The target is a STAS/SEC14 domain-containing protein from Cytophagales, and the sequence used here may be one domain of it.

Target sequence: MIENSTIQLQYRPDLHVLVARWTAQSASDAIEAGYQALEQATQQYQAHRLLVDVRRRPVPTPEQAHWIAHVWLPQVAAACSPVRLRLAYLLSPAYEHSLQNAPSLQPSLQAVLAPNLPYDLRTFVEESAAMEWLQQG

Starting nanobody (VHH) sequence: EVQLVESGGGLVQAGESLRLSCAASGSIAGADFLGWYRQPPGKQREGVAAIIPGDEIHYAESVKGRFAISKANAKNTVYLQMNSLRPEDTAVYYCKVNIEGQTYWGQGTQVTVSS

A model of the two together, with the target as the first chain:
Amino acid sequence: MIENSTIQLQYRPDLHVLVARWTAQSASDAIEAGYQALEQATQQYQAHRLLVDVRRRPVPTPEQAHWIAHVWLPQVAAACSPVRLRLAYLLSPAYEHSLQNAPSLQPSLQAVLAPNLPYDLRTFVEESAAMEWLQQG
Amino acid sequence: EVQLVESGGGLVQAGESLRLSCAASGSIAGADFLGWYRQPPGKQREGVAAIIPGDEIHYAESVKGRFAISKANAKNTVYLQMNSLRPEDTAVYYCKVNIEGQTYWGQGTQVTVSS
């Protein structure tokens, strides 16, 4: 089901991938609600492979990035156990550049790319590469 | 509505084996998730082993190589073979099944491993 809300969620049972696409209407104050909806869909479908398309989402505030890295991701990863959570973040090149030039976000970015996490997370600029990587694990 | 009944728990010594069974009151063929969770004393419930579509099998790192999950669709039963048991495996073990977006849990069976 495609919705015209903050986040559009579609489960692909043929690929066992939950596809989450943030919309251009995604205000900063709606990011947490979108993640709550994504978590609920993950539980409903027992999904562990997530494509998270943030190309149209604003860059999160430092507080939101901290919450995503230290609260949301560990919580969803624990709920997927013993199946490992695997997330592919789909970025535009402009979005990627914005993240790289946001010093206040670097601690949270480093946290989600650290070794020995209970999840696998990678960023991509091409959807086909993201989908291929999700299906390898 | 599906009911799940776990059995096979008990008290054993470290190094011994147990086999848990989870009998479902309905078909588990085509389930989106078949798995085992455990709740150690004073801790949160944690995942142990799962079978997901395509017969993909996943284990928590702490049990890899010692535990084996399996199923018998004809018997509507999920199994957990637990070998080389350790005191830290002591927990109430729960079966979980997800069918058509509905999650079902068993009532649990106690496994106690003495040193």

The site consists mostly of target loops, which supply Gln46, His48, the stretch from Ser81 to Arg84, and the C-terminal Gln136 and Gly137. Strands contribute His16 and Arg49, and helices add Gln44, Tyr45 and Gln135. Numbering is sequential along each chain and follows no antibody scheme.

The starting binder relies heavily on CDR2. Its Ala50 rests on target Pro82, Ile52 on His48 and Val83, Pro53 on His16, and His58 on Val83, while Glu56 forms a salt bridge with Arg49. Target Gln46 touches Phe33 of CDR1 and Asn98 of CDR3, and hydrogen-bonds to Lys96, also of CDR3. Framework Tyr37 bonds to the backbone of target Ser81.

All structures and binding effects described here are computed predictions, not measurements. Each step mutates the best design so far, called the reference, and is compared with it.

## Step 1: Pro53→Asp

With Pro53→Asp in CDR2, the binder is predicted to bind far worse. Proline lies against target His16, whereas the variant cannot be placed reliably. Exchanging a rigid ring for a charged side chain may cost both that contact and the loop's shape. The starting design remains the reference.

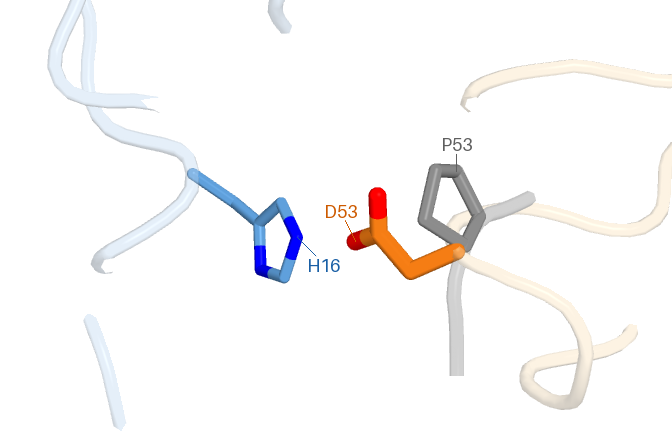
Pro53→Asp beside target His16, with the old side chain gray, the new one orange and the target blue. Here and below, any dashes link polar atoms that lie close in one sampled model; the discussion ignores those that don't recur across predictions.

## Step 2: Phe33→Pro and Ile52→Glu

Combining Phe33→Pro in CDR1 with Ile52→Glu in CDR2 makes the modelled interface deteriorate sharply, and neither is kept. The original residues touch target Gln46, His48 and Val83; the variant has no dependable binding position. Proline could distort the backbone and glutamate could bury a charge, but their effects cannot be separated.

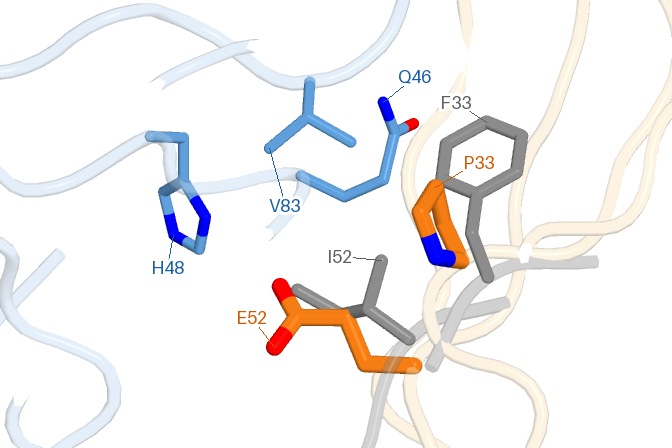
Phe33→Pro and Ile52→Glu with target Gln46, His48 and Val83.

## Step 3: Glu56→Trp and Gly101→His

The design carrying Glu56→Trp in CDR2 and Gly101→His in CDR3 is predicted to bind better and becomes the reference. Position 56 gives up its salt bridge to target Arg49, but tryptophan lies against Gln136 and Gly137 and hydrogen-bonds to the Gln135 backbone. Its broad ring and NH donor suit exposed peptide groups. Gly101 only grazes target Gln44, and His101 finds no steady partner.

Elsewhere, binder Tyr37 gains contact with Pro82, His58 bonds to the Arg84 backbone, and Asn98 switches from packing to hydrogen bonding with Gln46. Binder Phe33 and Ala50 lose their contacts with Gln46 and Pro82. Tryptophan is a plausible contributor, though this step isolates neither mutation.

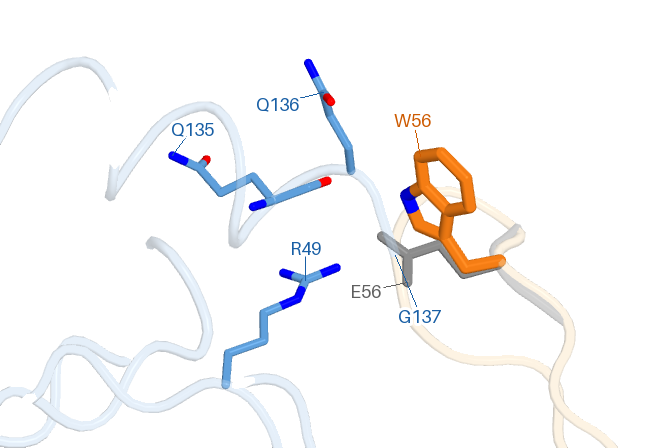
Glu56→Trp with target Arg49, Gln135, Gln136 and Gly137.

## Step 4: Phe33→His and Ile52→Lys

Together, Phe33→His and Ile52→Lys give a design that is far inferior by the score. In the reference, which stays unchanged, both residues lean on target Val83. The variant's placement is uncertain, but polar and charged groups are probably poor partners for that nonpolar side chain. Either mutation could be responsible.

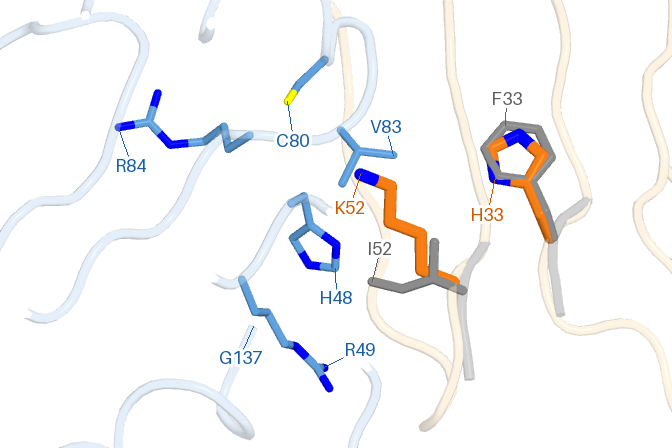
Phe33→His and Ile52→Lys near target His48, Arg49, Val83 and Arg84.

## Step 5: Asn98→Tyr

The mutation Asn98→Tyr in CDR3 improves the modelled interface and is carried forward. Asparagine hydrogen-bonds to target Gln46, while tyrosine packs against it. An aromatic ring can cover much of a glutamine side chain, which may be worth more than a hydrogen bond that water could also supply.

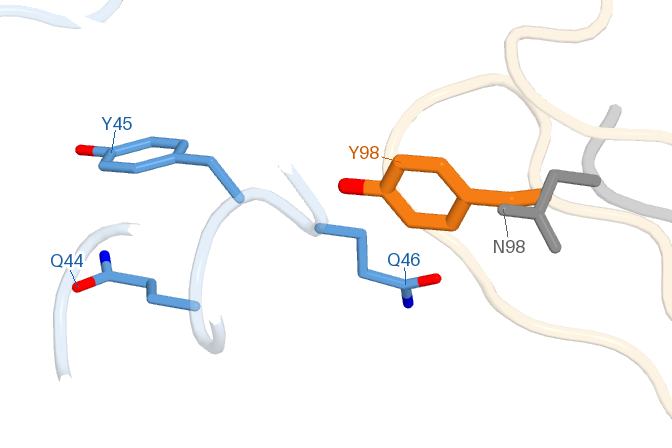
Asn98→Tyr beside target Gln44, Tyr45 and Gln46.

## Step 6: Pro53→Gly

After Pro53→Gly, predicted binding is much worse, so proline stays. In this reference it touches target His16 and also bonds through its backbone to Arg49. No reliable complex emerges with glycine, which removes the ring and probably lets CDR2 wander from its binding shape.

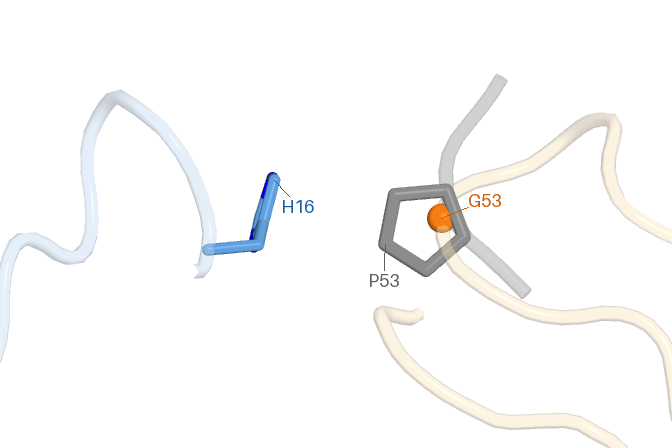
Pro53→Gly next to target His16.

## Step 7: Phe33→Leu

The CDR1 variant Phe33→Leu is superior by the score and becomes the reference. Phenylalanine sits against target Val83, whereas leucine only brushes it, so the contacts do not explain the gain. A smaller side chain that is still nonpolar might fit more easily among its neighbours.

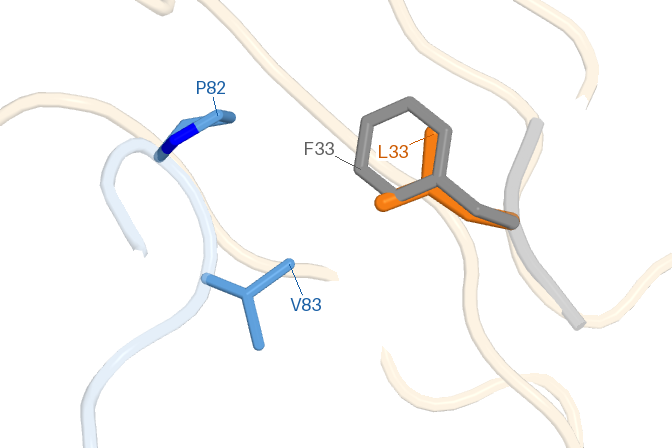
Phe33→Leu near target Pro82 and Val83.

## Step 8: Pro53→Leu

With Pro53→Leu, the modelled interface deteriorates severely, and the mutation is dropped. Leucine could in principle replace proline's nonpolar contact with target His16, yet the variant has no convincing position on the target. This suggests that proline's compact shape or backbone restraint matters beyond its hydrophobicity.

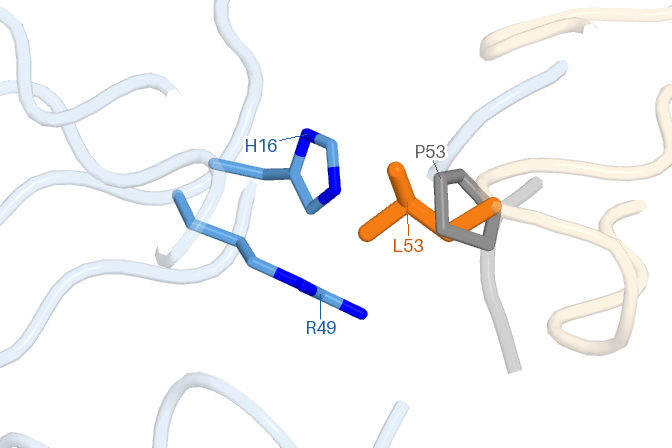
Pro53→Leu with target His16 and Arg49.

## Step 9: Asp32→Glu

Introducing Asp32→Glu in CDR1 leaves predicted binding about the same. Aspartate already hydrogen-bonds to target His16. The longer glutamate keeps that bond, packs against His16 and also bonds to Tyr11, while binder Pro53 recovers its intermittent backbone bond to Arg49. The cost of ordering a more flexible side chain may offset these additions. The reference keeps Asp32.

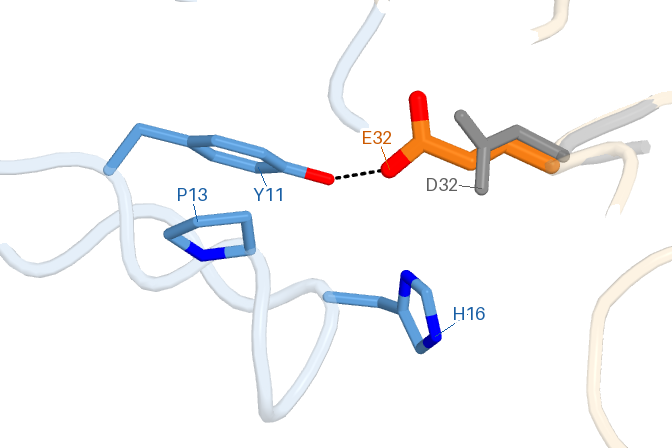
Asp32→Glu with target Tyr11, Pro13 and His16.

## Step 10: Pro53→Thr

The Pro53→Thr variant is predicted to bind far worse and is set aside. Threonine is close to proline in size, but the contact with target His16 gives way to an uncertain binding arrangement. As with aspartate, glycine and leucine, loss of the ring is the likely cause.

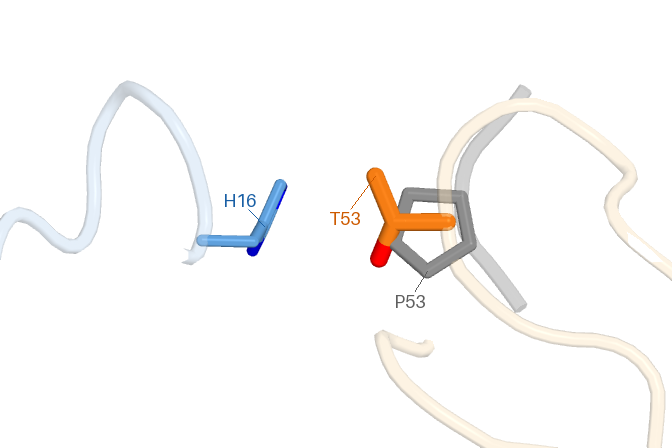
Pro53→Thr beside target His16.

## Step 11: Leu33→Phe and Tyr98→Lys

Pairing Leu33→Phe with Tyr98→Lys yields a design that is greatly inferior by the score, so the reference stands. Phenylalanine, like leucine, only skims target Val83 here. Lysine makes glancing contact with Tyr45 and Gln46 in place of tyrosine's packing on Gln46. Hydrogen bonds also disappear between binder Asp32 and target His16, and from binder Lys96 and Thr103 to Gln46.

A second positive charge near Lys96 may unsettle that cluster. However, the pair also reverses the favorable mutation of step 7, so lysine cannot take all the blame.

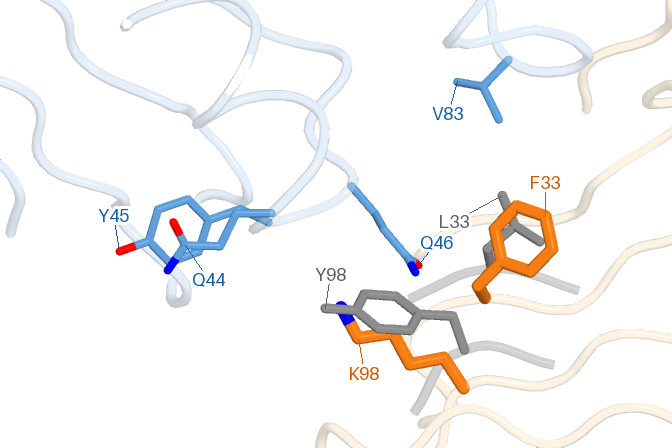
Leu33→Phe and Tyr98→Lys with target Gln44, Tyr45, Gln46 and Val83.

## Step 12: Trp56→Gly

On its own, Trp56→Gly makes the modelled interface deteriorate greatly. Glycine cannot replace the ring's contact with target Gln136 and Gly137. The losses spread, as binder Asp32 and Pro53 release His16 and Ile52 leaves His48.

New contacts do not compensate: binder Ala50 meets Pro82, Asp55 forms a salt bridge with Arg49, and Tyr98 bonds to the Gln44 backbone. Tryptophan is retained, and this single mutation suggests that it helps seat the whole of CDR2.

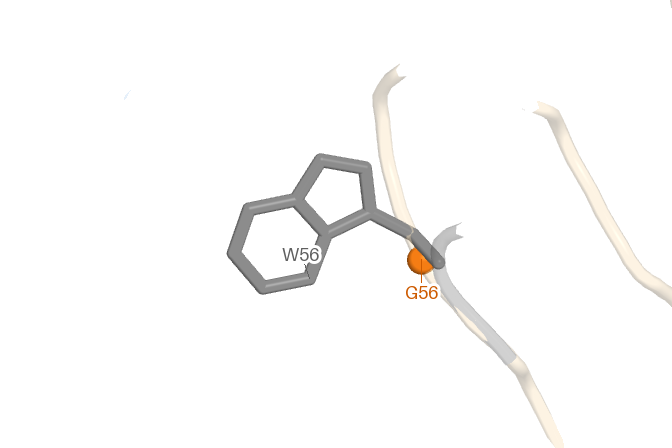
The binder's Trp56→Gly mutation in close-up.

## Step 13: Ile52→Val

With Ile52→Val, the binder is predicted to bind better, making this the new reference. Valine is one carbon smaller but remains branched and nonpolar, and it preserves the contacts with target His48 and Val83. The neighbouring Pro53 regains its backbone hydrogen bond to target Arg49, perhaps because less bulk lets the loop settle closer.

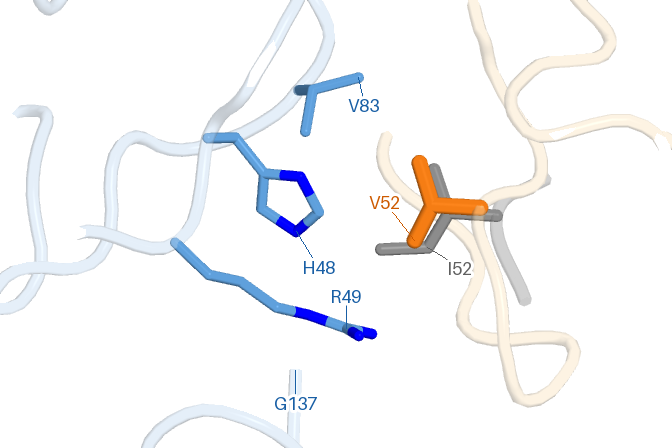
Ile52→Val among target His48, Arg49, Val83 and Gly137.

## Step 14: Trp56→Asp and His58→Lys

The CDR2 pair Trp56→Asp and His58→Lys is far inferior by the score and is discarded. Each original ring combines packing with a bond to the target backbone: Trp56 along Gln135 to Gly137, and His58 at Val83 and Arg84. The charged replacements probably cannot do both jobs, although without a trustworthy complex or separate variants their shares are unknown.

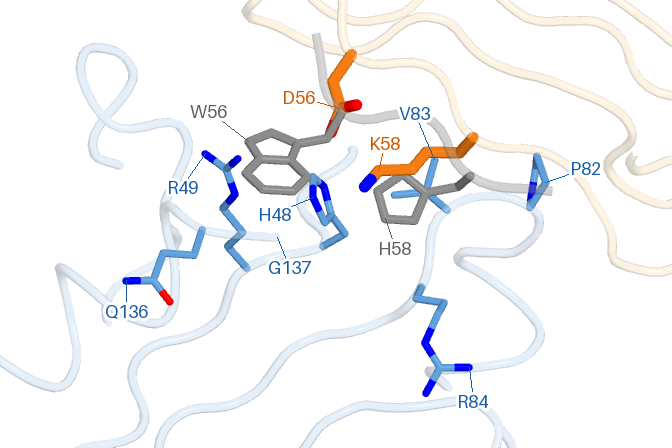
Trp56→Asp and His58→Lys near target Arg49, Val83, Arg84, Gln136 and Gly137.

## Step 15: Tyr98→Phe

Under Tyr98→Phe, the modelled interface is about as good as before. Phenylalanine keeps the packing on target Gln46, and both it and binder His101 now touch Tyr45. The hydroxyl therefore seems dispensable as long as the ring is present. With no clear gain, the reference retains tyrosine.

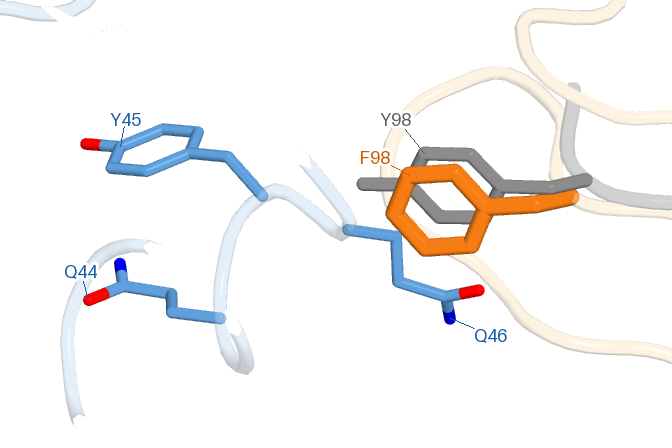
Tyr98→Phe beside target Gln44, Tyr45 and Gln46.

## Step 16: Tyr98→Glu

The Tyr98→Glu design is predicted to bind worse and is not adopted. Glutamate still rests against target Gln46, but it offers less flat surface than tyrosine, and its charge is costly to shield from water. Either property could explain why the same partner yields a poorer result.

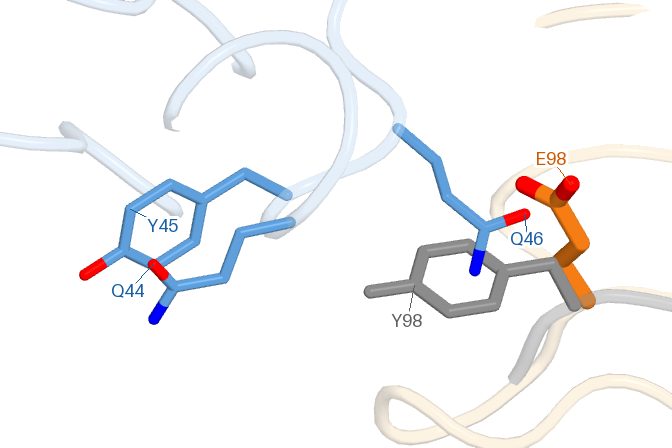
Tyr98→Glu with target Gln44, Tyr45 and Gln46.

## Step 17: His58→Trp

Following His58→Trp, the modelled interface deteriorates drastically, so histidine stays. It fits against target Val83 while bonding to the Arg84 backbone, whereas the tryptophan variant cannot be positioned with confidence. The larger ring may crowd this loop or misplace its hydrogen-bonding group.

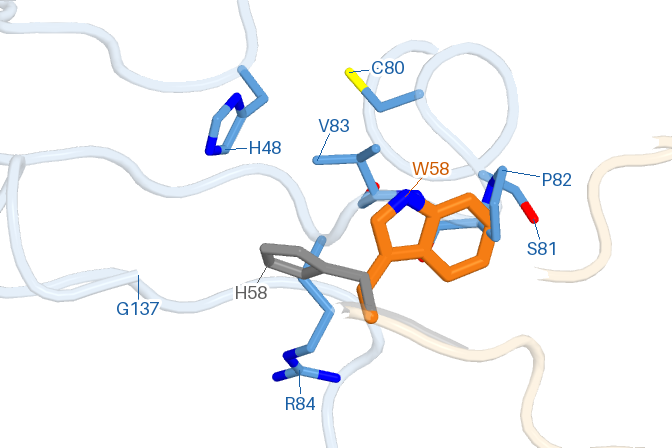
His58→Trp near target His48 and the stretch from Cys80 to Arg84.

## Step 18: Tyr98→Gln

The variant with Tyr98→Gln is inferior by the score, and the reference holds. Glutamine packs against target Gln46, as tyrosine does, and even adds a hydrogen bond to it. Since this neutral replacement also falls short, the missing aromatic ring explains the pattern at position 98 better than charge alone.

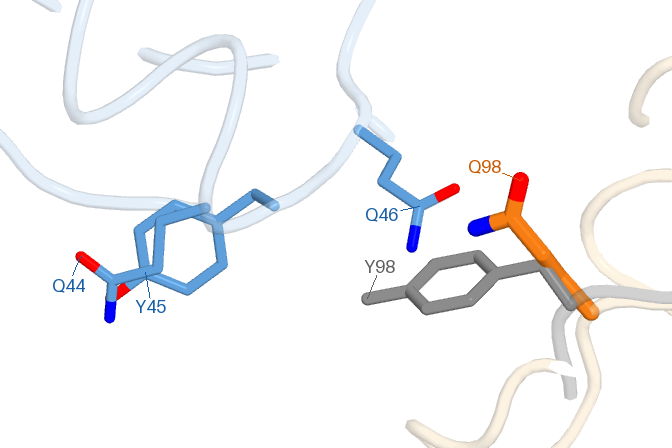
Tyr98→Gln next to target Gln44, Tyr45 and Gln46.

## What the target wants from a binder

The best design overall is the reference from step 13, which is predicted to bind far better than the start and has a confidently modelled interface. It carries Phe33→Leu, Ile52→Val, Glu56→Trp, Asn98→Tyr and Gly101→His.

Final sequence: EVQLVESGGGLVQAGESLRLSCAASGSIAGADLLGWYRQPPGKQREGVAAIVPGDWIHYAESVKGRFAISKANAKNTVYLQMNSLRPEDTAVYYCKVYIEHQTYWGQGTQVTVSS

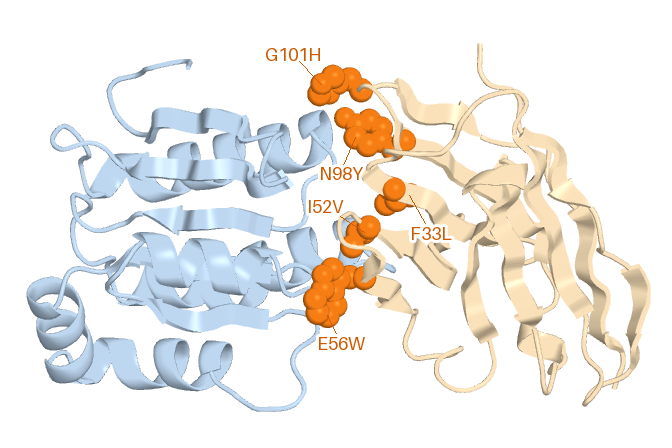
The whole final complex, with the target pale blue, the binder pale orange and side chains that differ from the start as orange spheres.

The predictions favor a closely fitted CDR2. Position 52 suits a small, branched, nonpolar residue against target His48 and Val83, and position 53 calls for proline against His16. Tryptophan at 56 covers the target's C-terminus, while the smaller histidine at 58 suits Val83 and Arg84. Both rings also hydrogen-bond to the target backbone.

Around target Gln46, they favor an aromatic ring at binder position 98, either tyrosine or phenylalanine, accompanied by hydrogen bonds from Lys96 and Thr103. Those two residues, like Tyr37 against target Pro82, make contacts whose importance is untested. In CDR1, either acidic residue at 32 can bond to target His16, and leucine is preferred to phenylalanine at 33. His101 has no demonstrated benefit of its own.

The predictions argue against replacing Pro53, stripping the ring from 56 or 98, or enlarging 58 to tryptophan. Charged residues at 52 and 58 also look unfavorable, although that evidence comes only from paired mutations. At this site, an added hydrogen bond or salt bridge is not expected to make up for the loss of a well-fitted ring.